The starting design was a 126-residue nanobody modelled against a cupin from Halorubrum distributum, with its CDR3 lying along an acidic strand of the target and its CDR2 alongside.

Target sequence: MDVIRIDEISEENRGEYSIKRLFTEQLEHDVENVGFYRTLIPEGNKVAKHHHENLDEVLYFLTDGIVETDEEIIEFNTGDSMVLKKGDNHEIRAENGEVRLIAVKLPNHKEDKTMASS

Starting nanobody: QVQLVESGGGPVEAGGSLRLSCAASGRGVGIHAMAWFRQAPGKEREFLSVLGGSGRLLSIADSVKGRFTMSRDPAKITVYLQMNGLKPEDTAVYYCAASRTGRIRKGGPDGEYVDWGQGTQVTVSS

Predicted complex (target, then binder):
Amino acid sequence: MDVIRIDEISEENRGEYSIKRLFTEQLEHDVENVGFYRTLIPEGNKVAKHHHENLDEVLYFLTDGIVETDEEIIEFNTGDSMVLKKGDNHEIRAENGEVRLIAVKLPNHKEDKTMASS
Amino acid sequence: QVQLVESGGGPVEAGGSLRLSCAASGRGVGIHAMAWFRQAPGKEREFLSVLGGSGRLLSIADSVKGRFTMSRDPAKITVYLQMNGLKPEDTAVYYCAASRTGRIRKGGPDGEYVDWGQGTQVTVSS
């Protein structure tokens, strides 16, 4: 899994606009479609710890939030990204306010969710 | 890099309370995630609690939830661990740690971006 801090990425000026190249990722699965979701987690709630077996996933934080993995506790700020590969257990918590994020599933397998103990 | 000095350890009777302090200094100290760990004799280092750079609680271990409270002073140079209802099994060396990346490994520090204190001994007598 990878963590991308938006504040560590330089702006690239293109004249009338600028871009940040947040990441480029080699995917582990053949991608015939994409799932693009906005996740909303009310304050005090969580997305329970789980992983995916047959997709890669990108999280893009629209708010601050907390992700706990098997080995780490990670603070996220607005604009930060996370790249999740096969078997990467993650729990997303709204400990200090509502959390909103974009989840991108590559490919979209709606039932590919394996729950893990916390 | 951040320099960390723990204090406030010592002997205490079971059921008692202690407040540990971790004084932090160095570049960027106010923005680091700060954590408490402990290591009892013959055991692996155990994660206890972590605050984010903003002073918000990110996680606390189930083994101490409800008894231990982590906080940070308004100047963000000192973090505290308030320990209540102490038990003999809480006897350990207590360490604080600082993360420049906002990431804390639960099994202990890893990589050049996590700084550790020297530790402070807590001894809980029955």

With each chain numbered sequentially, not by an antibody scheme, the binder's Gly102, Ile104 and Lys106 paired backbone to backbone with the target's Glu75, Ile73 and Glu71. Binder Arg103, Arg105 and Lys106 formed salt bridges to target Glu72, Glu71 and Glu68. In CDR2, Arg56 paired with target Asp64, and Leu58 rested against target Ile66 and Glu75. All structures and binding outcomes here were computational estimates, and none was measured.

The first round put tyrosine in place of the binder's Leu57 and aspartate in place of Ile104, a pair predicted to be very harmful. Both old residues had made backbone hydrogen bonds, to target Asn96 and Ile73 respectively, and the variant could not be placed reliably. An aspartate beside so many glutamates may have been repelled, though the tyrosine could also have contributed.

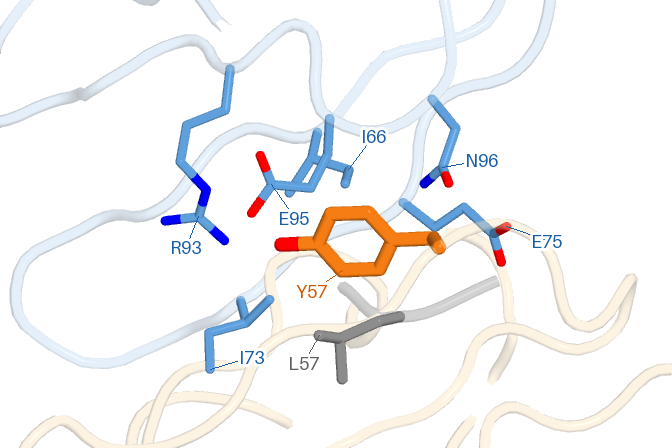
Tyrosine in place of Leu57 is overlaid on the earlier pose near target Ile66, Arg93 and Asn96, with the old side chain gray, the new one orange and target residues blue. Throughout, dashed lines are the polar contacts of just the one model drawn; the discussion ignores those that don't recur across predictions.

Round two, with lysine in place of both Arg56 and Arg105, was expected to reduce affinity relative to the parent sequence, meaning the best design so far. The arginines had formed salt bridges with target Asp64 and Glu71, and no dependable binding mode remained. Lysine keeps the charge but lacks arginine's broad hydrogen-bonding group, which perhaps mattered at one of these sites.

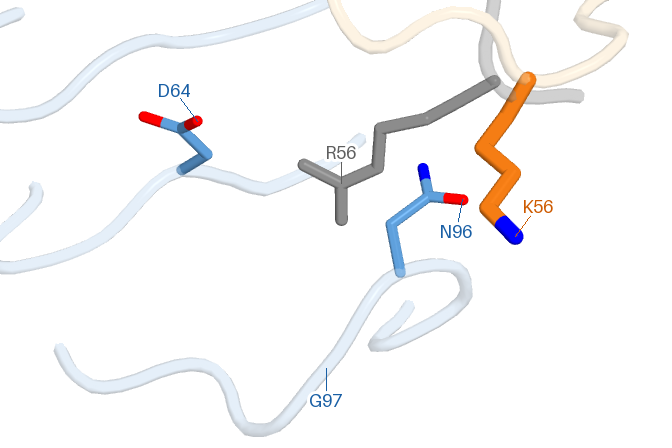
Lysine in place of Arg56, beside target Asp64 and Asn96.

Next came leucine in place of Gly102 and tyrosine in place of Lys106, and predicted affinity fell sharply. Lys106 had paired with target Glu68, hydrogen bonded to the backbone of target Thr69 and Asp70, and lain against target Ile73. The variant's position was uncertain, but losing that network plausibly outweighed any relief of repulsion from the target's nearby Lys49.

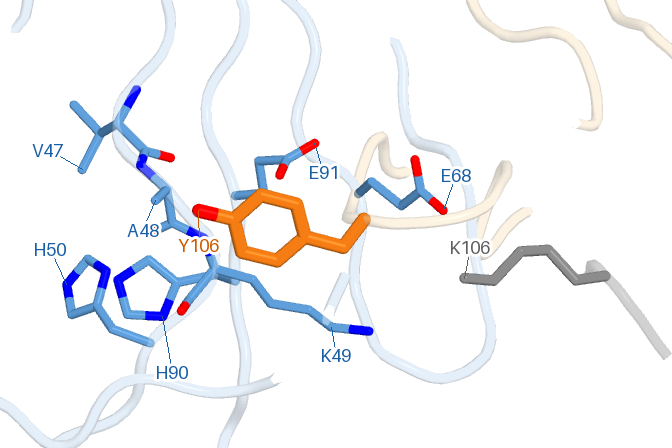
Tyrosine in place of Lys106, overlaid on the earlier pose near target Lys49 and Glu68.

Lysine in place of Gly107, with glutamate in place of Asp110, was predicted to be harmless but no improvement. Neither position had held a steady contact. The new lysine only grazed target Glu71 and the glutamate found no lasting partner, so extra positive charge nearby was apparently not enough. The starting design remained the parent sequence.

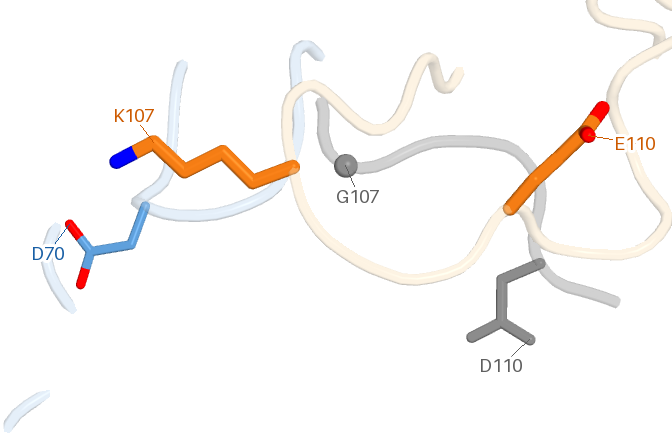
Lysine in place of Gly107 and glutamate in place of Asp110, with target Asp70.

In round five, threonine in place of Val50 and proline in place of Leu57 were expected to reduce affinity. Val50 had offered a nonpolar surface to target Ile73, and the Leu57 backbone had bonded to target Asn96. Threonine adds polarity, while proline restricts the backbone and removes its amide hydrogen. Either could have unsettled CDR2, but there was no trustworthy complex to inspect.

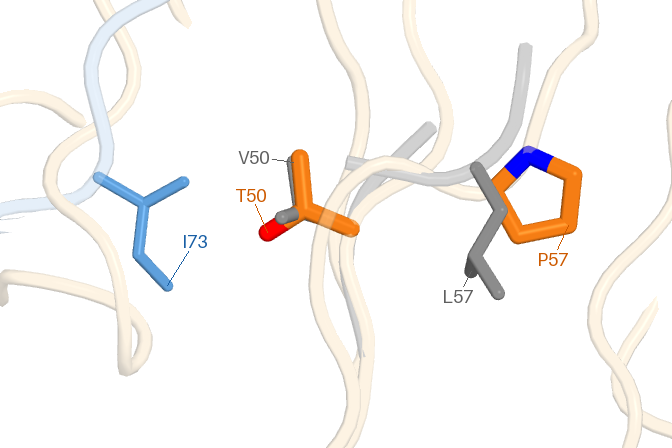
Proline in place of Leu57 and threonine in place of Val50, overlaid on the earlier pose by target Ile73.

Glutamate in place of Arg103, together with lysine in place of Arg105, was predicted to be harmful. Arg103 had paired with target Glu72 and leaned on target Ile74, so reversing its charge probably turned attraction into repulsion. The variant had no reliable placement. Lysine at 105 had now appeared in two unfavorable pairs, though never alone.

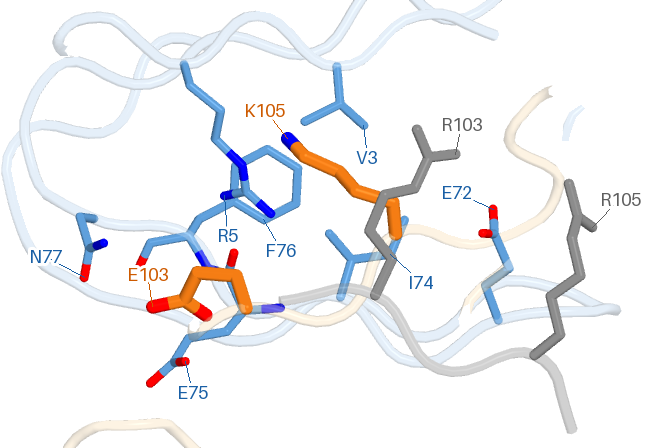
Glutamate in place of Arg103 and lysine in place of Arg105, overlaid on the earlier pose near target Glu72 and Ile74.

Round seven tried tyrosine in place of Leu58 and serine in place of Ile104, which were expected to reduce affinity greatly. Leu58 had covered target Ile66 and made a backbone hydrogen bond to target Arg93, while Ile104 had sat midway along the paired strand. No convincing complex emerged. Tyrosine may have been too bulky, or serine may have supported the extended backbone less well.

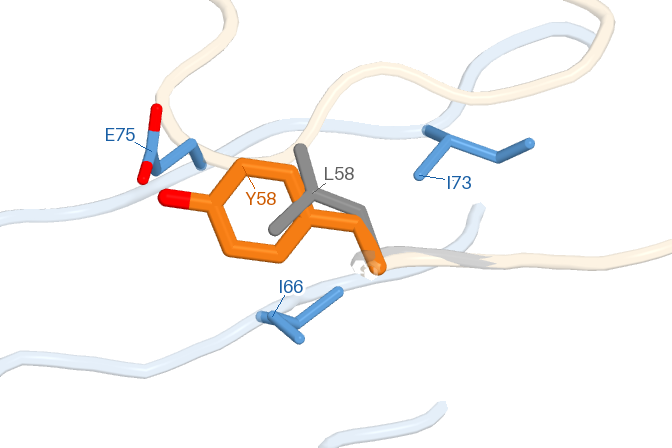
Tyrosine in place of Leu58, overlaid on the earlier pose beside target Ile66, Ile73 and Glu75.

Lysine in place of His32 in CDR1 and glutamine in place of Glu112 in CDR3 followed, and were predicted to be very helpful. The contacts did not explain this. Neither old residue had a steady partner, Lys32 merely brushed target Glu75, and Gln112 made no lasting contact. Binder Leu58 even lost its contact with target Glu75, and binder Thr101 its backbone bond to target Arg5. Both swaps made the binder more positive, which may have suited the acidic surface, and both entered the parent sequence.

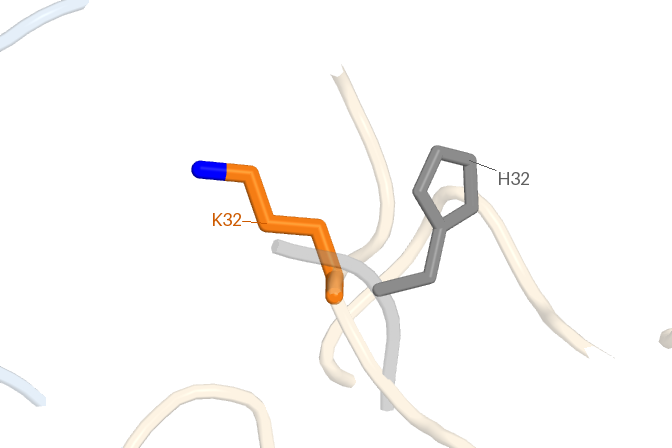
Lysine in place of His32, with no target residue near enough to draw.

With tyrosine in place of Lys32 and lysine in place of Arg103, round nine was predicted to be strongly harmful. In the parent sequence, Arg103 had lain against target Val3 and Ile74 while pairing with target Glu72. The variant's binding mode was unresolved. Lysine may have been a poor substitute for that flat, charged group, but the new charge at position 32 had also gone.

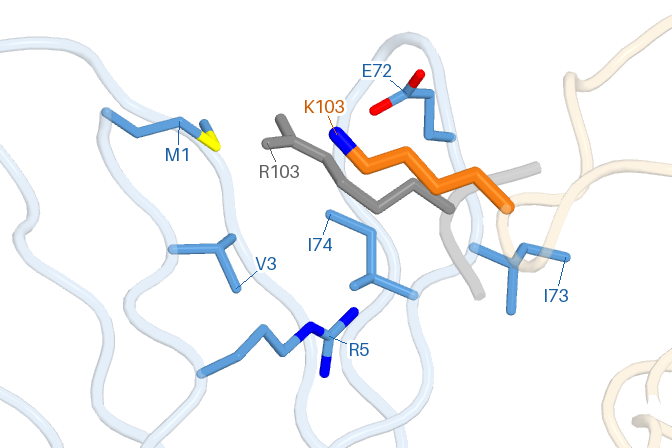
Lysine in place of Arg103, among target Val3, Glu72 and Ile74.

Phenylalanine in place of Arg56, tried alone, was expected to leave affinity about unchanged. The salt bridge to target Asp64 disappeared, but the ring still touched target Asp64, Ile66 and Asn96, and reached Gly65 and Glu75 too. Binder Ser54 gained hydrogen bonds to target Glu75 and Asn77. The salt bridge therefore looked replaceable, although the swap was not kept.

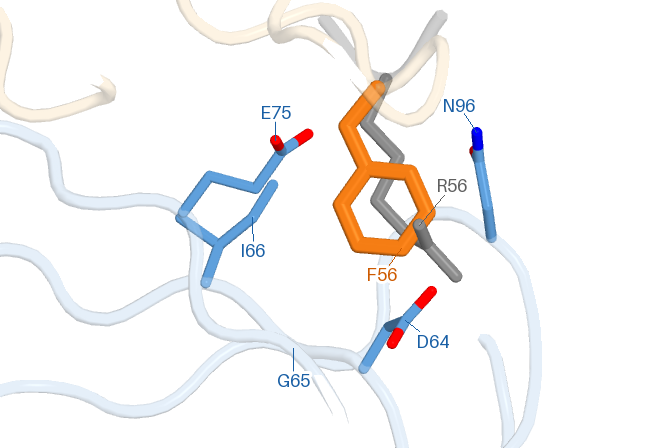
Phenylalanine in place of Arg56, near target Asp64, Ile66 and Asn96.

Round eleven put proline in place of Gly102, a swap predicted to be harmful. Glycine's backbone hydrogen bond with target Glu75 was lost, and the proline ring lay against target Arg5 instead. Proline is rigid and has no amide hydrogen to donate, so it probably disrupted this end of the strand pairing.

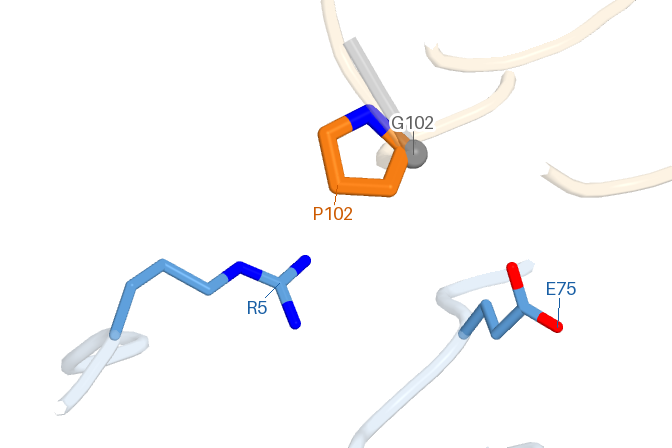
Proline in place of Gly102, with target Arg5 and Glu75.

Asparagine in place of Gly102 and valine in place of Ile104 were together expected to reduce affinity. Both backbone bonds survived. Asn102 also hydrogen bonded to target Arg5 and touched target Glu75, while Val104 nestled against target Ile73. These added contacts gave no clear reason for the decline.

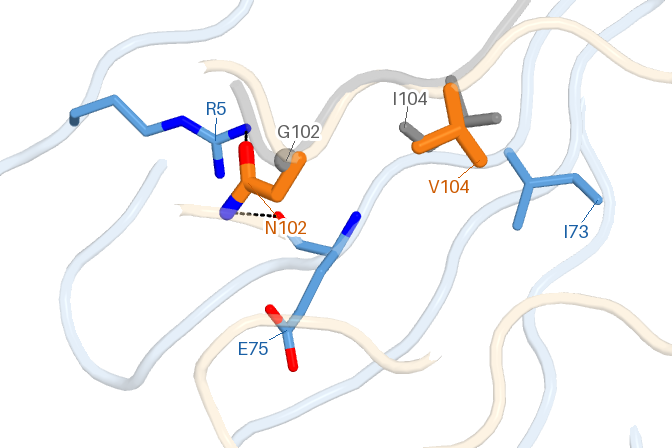
Asparagine in place of Gly102 and valine in place of Ile104, with target Arg5, Ile73 and Glu75.

Serine in place of Gly102 and leucine in place of Ile104 came next, and this pair was expected to enhance affinity. The backbone bonds to target Glu75 and Ile73 persisted, and Ser102 added a hydrogen bond to target Arg5. Asparagine had reached that arginine too, so the bond alone could not account for the gain. Serine's smaller size or leucine's shape may have fitted better, and both joined the parent sequence.

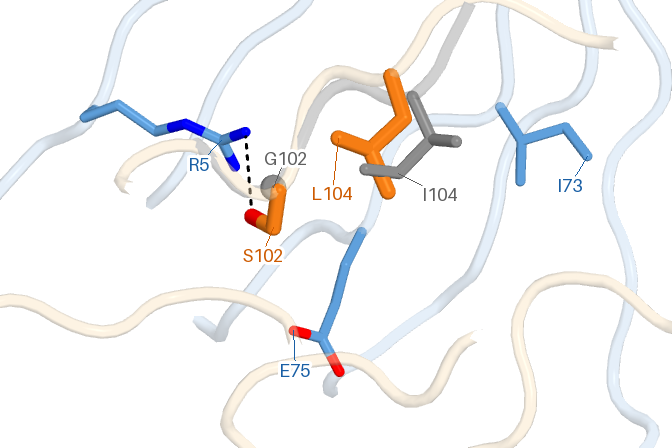
Serine in place of Gly102 and leucine in place of Ile104, with target Arg5, Ile73 and Glu75.

For arginine in place of Ser102 and glycine in place of Leu104, the prediction was a large loss of affinity. The old residues had supplied strand pairing and the bond to target Arg5, and without them the binder could not be positioned with confidence. The new arginine may have been repelled by target Arg5, and glycine may have left the strand too flexible.

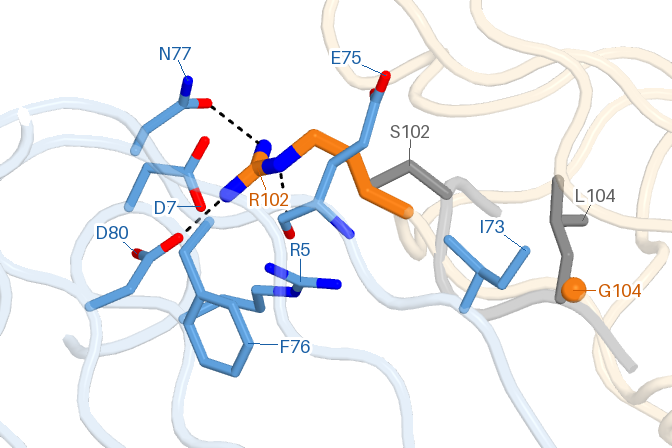
Arginine in place of Ser102 and glycine in place of Leu104, near target Arg5, Ile73 and Glu75.

Alanine in place of Arg56 was predicted to be helpful. Arginine had paired with target Asp64, touched target Ile66 and bonded to the backbone of target Asn96, whereas alanine only skimmed the target's Ile66, Glu75, Glu95 and Asn96. Elsewhere, binder Ser54 gained a backbone hydrogen bond to target Asn96, and binder Ser102 bonded to the backbone of target Glu75. A smaller side chain may have let the loops settle more favorably. The swap was kept.

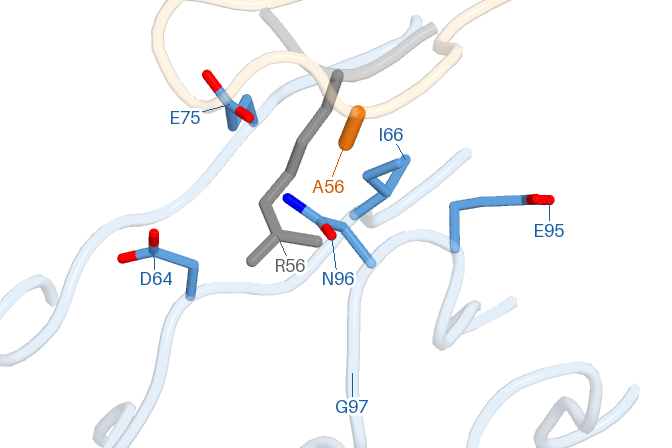
Alanine in place of Arg56, near target Asp64, Ile66, Glu75 and Asn96.

The best design overall carried Lys32, Ala56, Ser102, Leu104 and Gln112. Its interface was modelled with confidence, and it was predicted to bind far better than the starting nanobody.

Final sequence: QVQLVESGGGPVEAGGSLRLSCAASGRGVGIKAMAWFRQAPGKEREFLSVLGGSGALLSIADSVKGRFTMSRDPAKITVYLQMNGLKPEDTAVYYCAASRTSRLRKGGPDGQYVDWGQGTQVTVSS

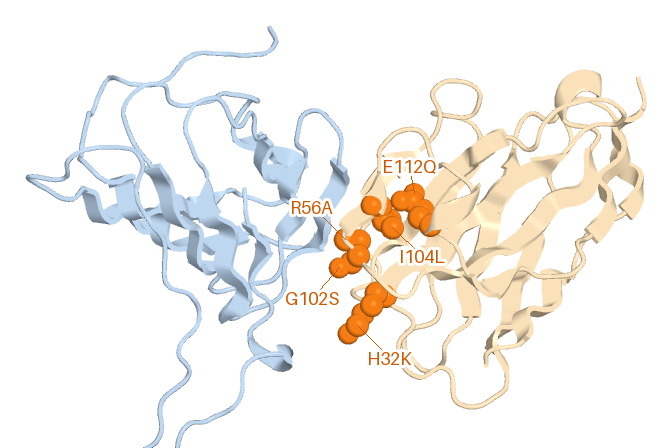
The whole final complex, with the target pale blue, the binder pale orange and side chains that differ from the start as orange spheres.

For this target, the predictions favored a CDR3 whose backbone at 102, 104 and 106 paired with the target strand from Glu71 to Glu75. Binder Arg103, Arg105 and Lys106 matched target Glu72, Glu71 and Glu68. The preferred combination within that stretch was a small, polar serine at 102, facing target Arg5, and a hydrophobic leucine at 104.

In CDR2, they favored keeping Leu58 against target Ile66 and using a small alanine at 56, with binder Gly53 and Ser54 hydrogen bonding to target Glu75. Lys32 with Gln112 gave a large predicted gain, possibly through overall charge, although lysine at 107 brought none in its pair.

The clearest thing to avoid was proline at 102. The predictions also disfavored variants with larger residues at 102, with aspartate, serine, glycine or valine at 104, or with replacements for binder Val50, Leu57, Leu58, Arg103, Arg105 or Lys106. Those swaps were all made in pairs, so their individual costs remained uncertain.